How does a small helical protein grip a surface where aromatic rings, small side chains and flexible charges lie side by side? It has to cover the nonpolar parts without stripping water from polar groups that then find no partner. That is the problem posed by this mostly helical site on the bacterial TrpR-like protein YerC/YecD.

The target sequence is: MLKPRQSSCQNLYQALLSMRTPEEISRFCRDLLSKHEIDELSRRWQVACMLAKKIPYTEIERETGLSSATIAKISHWLKRGLGGYKLAIKRLKDKNY

The starting design, a 63-residue minibinder, is: SIKEEIRASLRGLAARANRLARLRTEAEEAGEEGEEKVEQYDEALWGIFDEEEELEDELFELN

Predicted complex (target, then binder):
Amino acid sequence: MLKPRQSSCQNLYQALLSMRTPEEISRFCRDLLSKHEIDELSRRWQVACMLAKKIPYTEIERETGLSSATIAKISHWLKRGLGGYKLAIKRLKDKNY
Amino acid sequence: SIKEEIRASLRGLAARANRLARLRTEAEEAGEEGEEKVEQYDEALWGIFDEEEELEDELFELN
Repeated sequence: MLKPRQSSCQNLYQALLSMRTPEEISRFCRDLLSKHEIDELSRRWQVACMLAKKIPYTEIERETGLSSATIAKISHWLKRGLGGYKLAIKRLKDKNY
Repeated sequence: SIKEEIRASLRGLAARANRLARLRTEAEEAGEEGEEKVEQYDEALWGIFDEEEELEDELFELN
């Protein structure tokens, strides 16, 4: 049996995987997260996508209003994290093409 | 307390990261002349972020 914390994380991941449409994800995320948290996650994702396109930090700061330190941290996760950003970006690019 | 020491370390790391990120932006604006500095600042920033993650994990486990 998984440890309680590890099990609760896995339950959340399975709930996310059960969603089929952006509308379903929107409802689930709004129940789970505050509007501020959703906005913050959306901006972090936007930054990750802009970084993958090699857009300079200075332009990302202007576009998003996020600090250079925040952008650098997202860049760190994009390049040295667990590959989650890279995977999502690749899959969405393949789907759109 | 241990938690207070970790929080103080995190504050120091955050201050260093903010300073380095500003210097990185200045180096990036210099174009080719700043490329070596950008790389140096990125390496330093990534080291700071790795240390922050370790301390954040430790703090989380103490709660």

Every structure and change in binding described here is computed, and none is measured. Each candidate makes substitutions in the incumbent, the best binder design so far.

What happens when the binder's first helix takes A21R and E29Y?

Predicted affinity decreases sharply. In the starting design, A21 sits against the target's S68 and A69, and E29 rests on its T58. The candidate cannot be placed reliably on the target, so its new contacts are unknown. Arginine may be too large for the space alanine occupies, but the tyrosine could also be responsible.

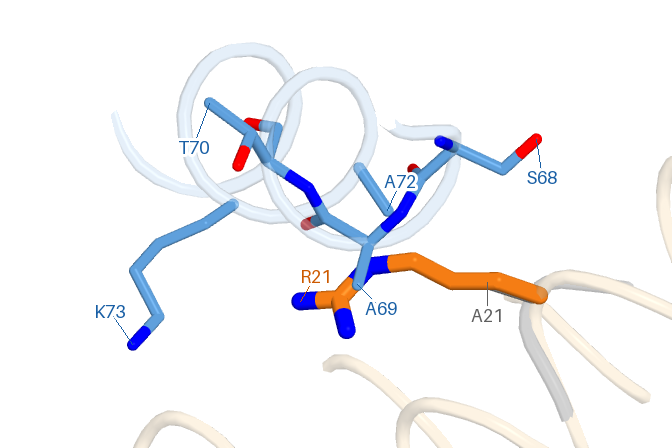
A21R is laid onto the earlier design's pose near target S68, A69 and A72, with the old side chain gray, the new one orange and target residues blue. Each close-up shows one of several predicted models, with close polar atoms joined by dashes; the text goes by what most predictions agree on, which may be fewer bonds.

How does the starting design respond to N18K with R24A?

The predicted effect is strongly negative. Binder N18 only grazes target A69, whereas R24 lies against target Y57. Again no dependable bound structure emerges. Alanine cannot cover a ring as a long arginine can, which is a plausible cause, although the added lysine may contribute.

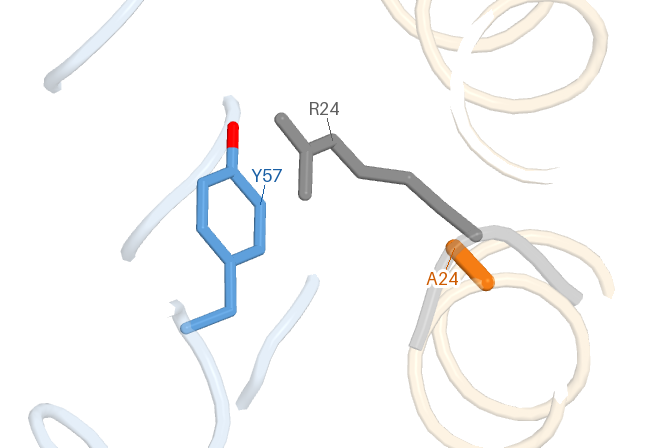
R24A is shown beside target Y57.

What do T25V and E28G do together?

Computed binding goes up, and this candidate becomes the incumbent. Binder T25 hydrogen-bonds to target E61 and S68, while the similarly sized but nonpolar valine settles against target Y57. Glycine gives up E28's packing against target P56 and Y57 and its hydrogen bonds to the backbone of Y57 and T58. The valine's contact with the ring may outweigh these losses, but neither substitution is tested alone.

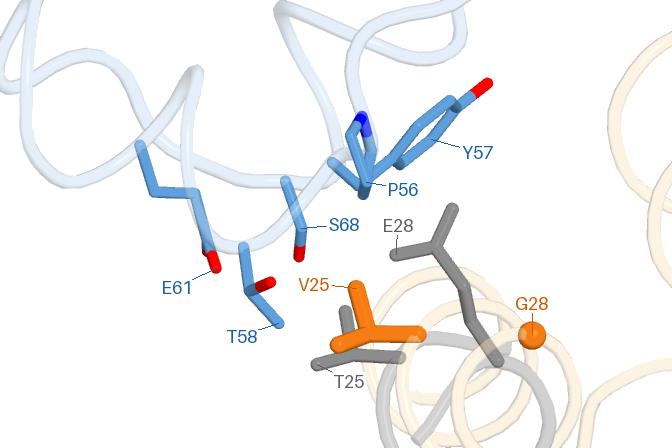
T25V and E28G appear with target P56, Y57, T58, E61 and S68.

What comes of adding E29P and D50S?

Predicted affinity decreases, so neither is kept. Binder E29 rests on target T58, but proline only brushes nearby P56. In the second helix, D50 hydrogen-bonds to target H76, which serine hardly reaches. Either loss could matter, and proline may also strain the first helix because it lacks a backbone NH.

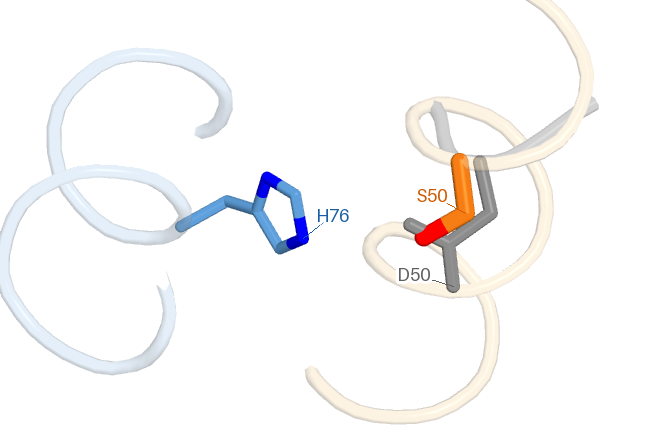
D50S is shown next to target H76.

What does W46F do by itself?

The predicted effect is positive, and F46 is carried forward. In the incumbent, the tryptophan hydrogen-bonds to target H76 and lies against H76, K79 and R80. Phenylalanine loses the hydrogen bond, keeps those neighbors and also meets target S75. The gain belongs to this substitution, and it suggests that the fit of the smaller ring is worth more than the polar contact.

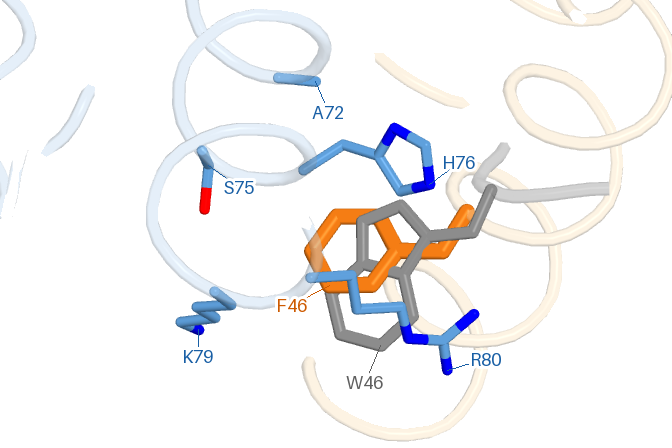
W46F is seen among target A72, S75, H76, K79 and R80.

How do L45M and E52F fare in the second helix?

Computed binding goes down steeply. Methionine makes fuller contact with target A72 than leucine does. However, binder E52 forms a salt bridge with target K73, and phenylalanine scarcely meets that lysine. The likeliest reading is that a little extra packing cannot pay for a lost charge pair.

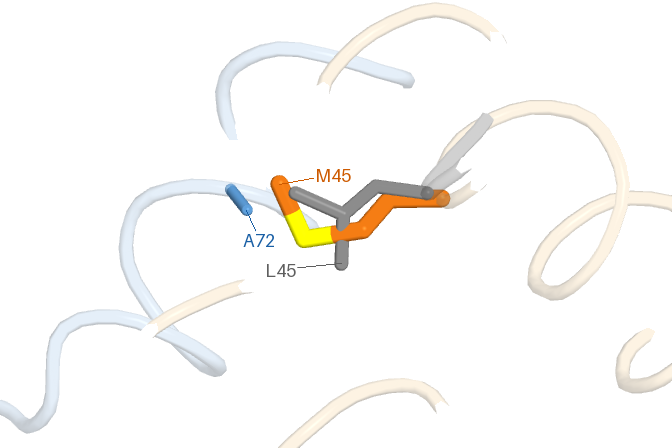
L45M is shown beside target A72.

What follows from V25T combined with D42T?

There is a large decrease in predicted affinity. Threonine at 25 gives up the valine's contact with target Y57 and only skims target E61 and S68. Binder D42 lightly touches target Y57 and K79, while T42 has no lasting partner. Binder E29 also leaves target T58. The result fits a preference for valine at 25, though removing the acid at 42 may matter as well.

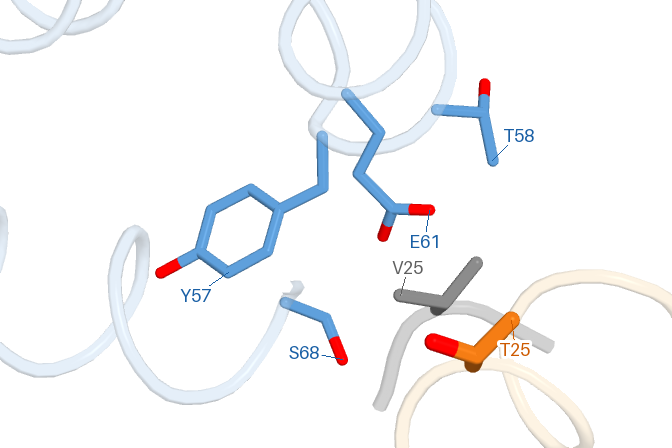
V25T appears with target Y57, T58, E61 and S68.

And if the substitutions are D42V and G47D?

The predicted effect is again strongly negative. Valine loses the aspartate's slight contact with target Y57 and K79, and binder E29 once more comes away from target T58. Position 47 makes no steady contact as either residue. These small changes do not fully explain so large a drop, though a negative charge near K79 could help even without close contact.

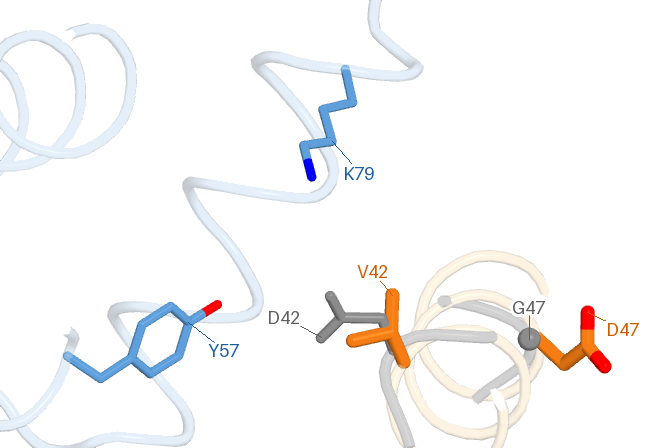
D42V and G47D are shown with target Y57 and K79.

What is the result of pairing A21I with F46Y?

Computed binding goes down, and the incumbent stays. Isoleucine keeps the alanine's contacts with target S68 and A69 and extends to A72. Tyrosine retains the phenylalanine's packing and adds a hydrogen bond to target S75, while binder E29 gains one to target T58. The contacts therefore do not explain the decline. Crowding at 21 or the cost of taking a hydroxyl out of water might.

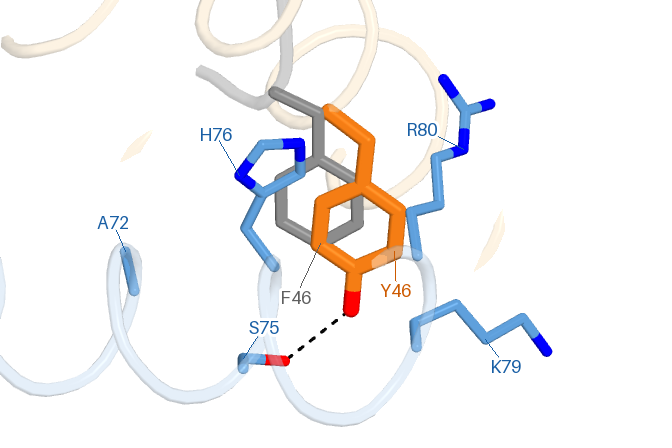
F46Y is seen among target A72, S75, H76, K79 and R80.

How does the incumbent take G28E and D42E?

Predicted affinity increases, and both substitutions enter the new incumbent. Where glycine has no stable contact, E28 lies against target P56 and hydrogen-bonds to the backbone of target Y57. Glutamate at 42 is one methylene longer than aspartate, and it turns a glancing approach to target K79 into a salt bridge. Both look useful, but their shares of the gain cannot be separated.

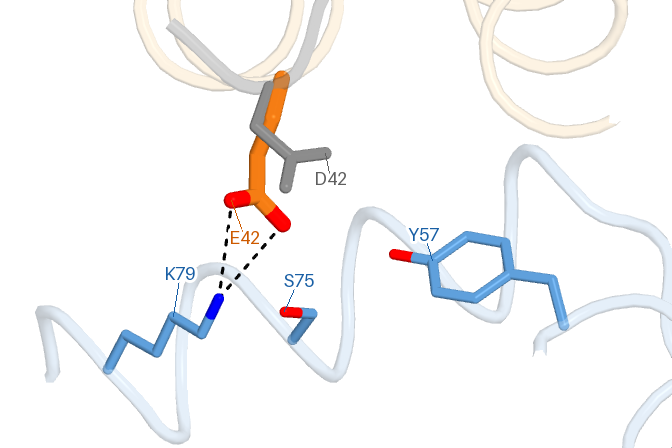
D42E is shown with target Y57, S75 and K79.

What do N18D and E35K bring?

Computed binding stays about level, and the incumbent is retained. Binder position 18 grazes target A69 as either asparagine or aspartate, and position 35 holds no contact with either charge. Both seem too peripheral for these substitutions to count for much.

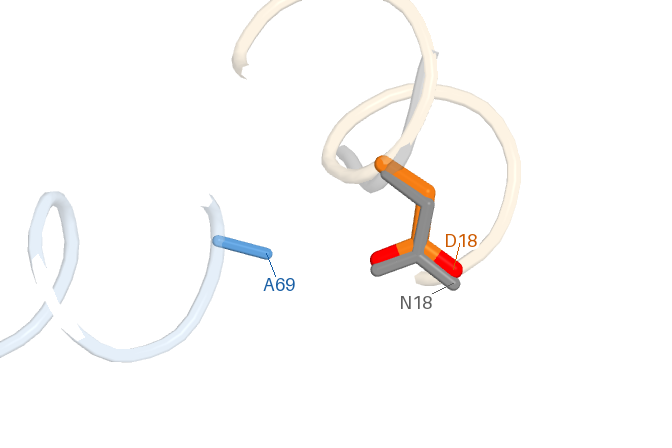
N18D appears beside target A69.

What happens with A21L and F49W?

Predicted affinity decreases greatly. Leucine keeps contact with target A69 but loses S68, and tryptophan covers the same target residues as phenylalanine: A72, K73 and H76. The binder's second helix gains polar contacts, from E42 to target Y57, the F46 backbone to target H76, and D50 to target R80. In its first helix, however, V25 leaves target Y57, and E28 loses target P56 and the Y57 backbone. The larger side chains may shift the binder and loosen that end of the interface.

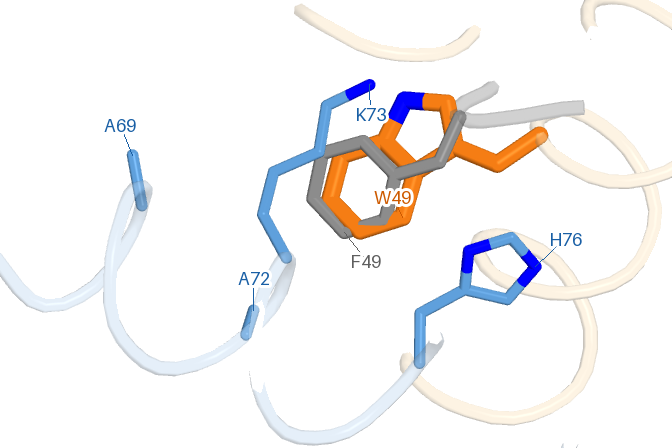
F49W is shown among target A69, A72, K73 and H76.

What about R24L together with F49Y?

Computed binding goes down by a wide margin. Leucine still touches target Y57, as arginine does, and tyrosine keeps the phenylalanine's contacts while hydrogen-bonding to the backbone of target A69. Binder V25 moves from target Y57 to T58, and F60 leaves target L2, although the A21 backbone gains a hydrogen bond to target S68 and E28 gains packing against Y57. The rearrangement may be costly, but the contacts do not single out a cause.

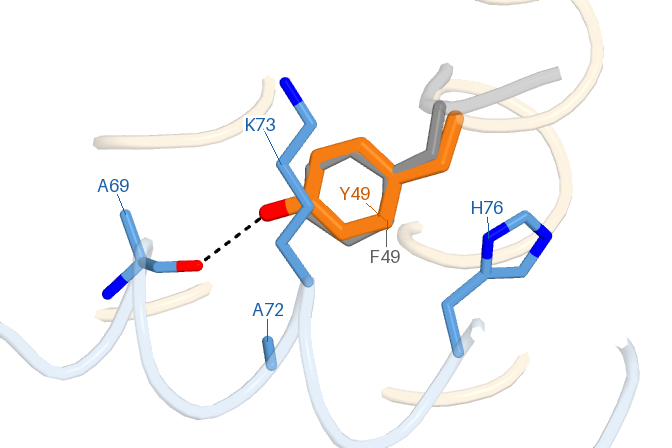
F49Y appears with target A69, A72, K73 and H76.

How does E51A fare alone?

The predicted effect is roughly neutral, and the substitution is not kept. Neither residue at binder position 51 engages the target steadily. The contact between binder F60 and target L2 disappears here too, which suggests that it contributes little.

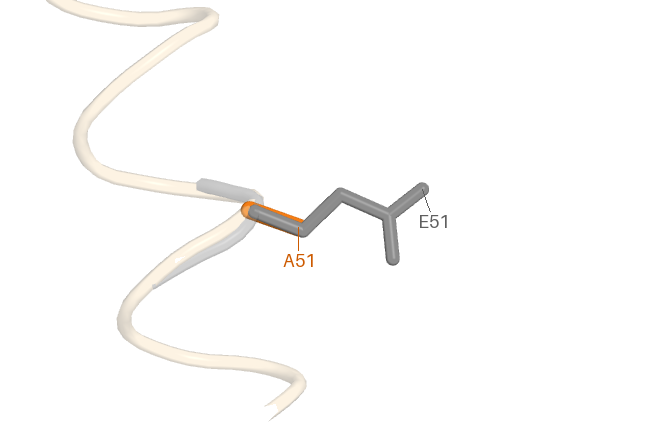
E51A is shown with no target residue close enough to draw.

What results from R22L and E42A?

A steep decrease in predicted affinity follows. Binder position 22 only brushes target S68 before and after, whereas alanine at 42 removes the salt bridge to target K79. Binder F60 also loses its apparently minor contact with target L2. The missing salt bridge is the likelier cause, in line with the other candidates that lack an acid at 42, though R22L cannot be excluded.

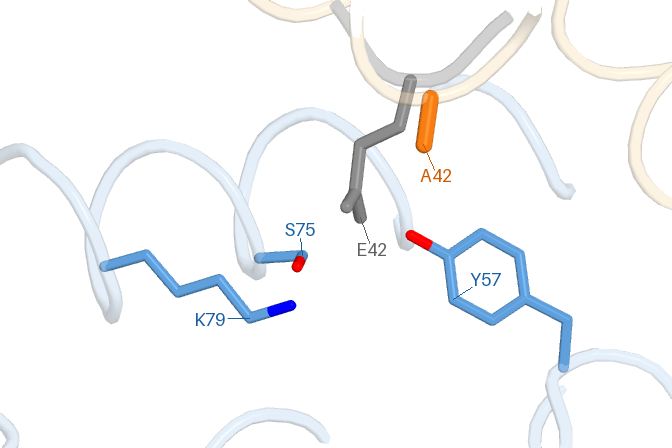
E42A is seen with target Y57, S75 and K79.

Where do V25A and E28A leave the design?

Their predicted effect is strongly negative. Neither alanine keeps a steady contact, so the valine's packing against target Y57 goes, along with the glutamate's hold on target P56 and the Y57 backbone. Binder E29 and F60 also part from target T58 and L2, respectively. Since an earlier incumbent manages with glycine at 28, shortening V25 may be the more damaging change.

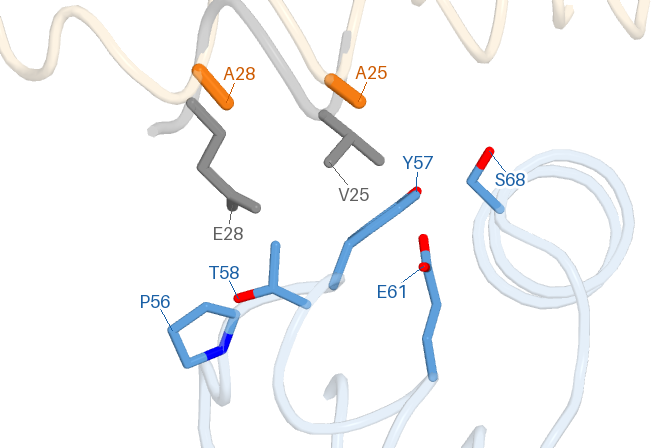
V25A and E28A are shown with target P56, Y57, T58, E61 and S68.

What does N18D do on its own?

Predicted affinity is essentially unchanged, and the incumbent stands. Aspartate skims target A69 just as asparagine does, so the new charge seems to meet little that attracts or repels it. Binder F60 again loses target L2 at no evident cost.

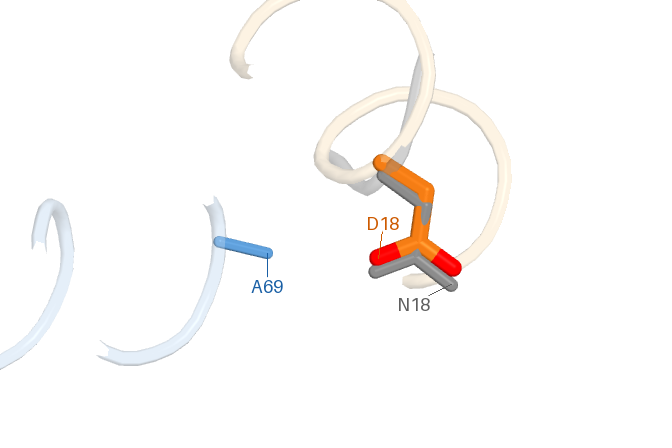
N18D is shown next to target A69.

Which design is best overall?

It is the incumbent carrying T25V, D42E and W46F, with E28 removed and later restored. Its predicted affinity is far higher than that of the starting design, and its interface is modelled with confidence.

Its sequence is: SIKEEIRASLRGLAARANRLARLRVEAEEAGEEGEEKVEQYEEALFGIFDEEEELEDELFELN

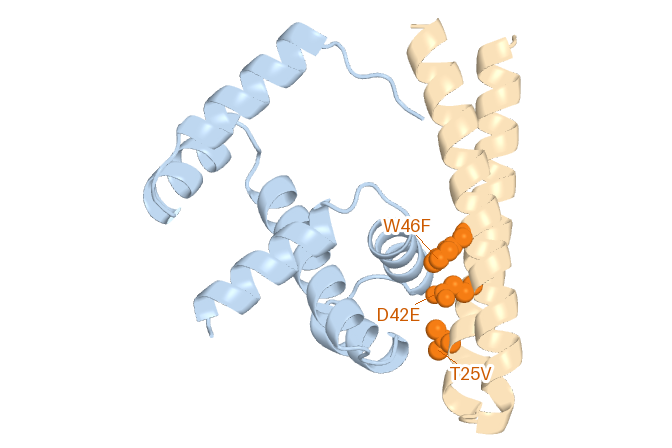
The whole final complex shows the target in pale blue and the binder in pale orange, with side chains that differ from the start as orange spheres.

What, then, does this target want from a binder?

On the binder's first helix, the predictions favor a small alanine at 21 against target S68 and A69, with a long arginine at 24 and a nonpolar valine at 25 against target Y57. Binder E28 and E29 extend this patch to target P56, the Y57 backbone and T58.

On the second helix, they favor phenylalanine at 46, against target S75, H76, K79 and R80, and at 49, against target A72, K73 and H76. Acidic binder residues surround these rings: E42, E43 and E52 pair with target K79, R80 and K73, respectively, and D50 hydrogen-bonds to target H76. Farther along, binder E53 meets target W77, and D57 and F60 reach the target's N-terminus. Positions 43, 53, 57 and 60 are never varied, while 18, 35 and 51 tolerate the substitutions tried in N18D, E35K and E51A.

The predictions disfavor candidates that enlarge 21, put tryptophan or tyrosine at 46 or 49, make 25 smaller or polar, or remove the acids at 42, 50 and 52. Only the preference for phenylalanine over tryptophan at 46 is isolated, and the rest are inferred from paired substitutions. Overall, the predictions favor closely fitting nonpolar side chains bordered by acids that reach the target's positive charges, and extra bulk or hydrogen bonds are no guarantee of a gain.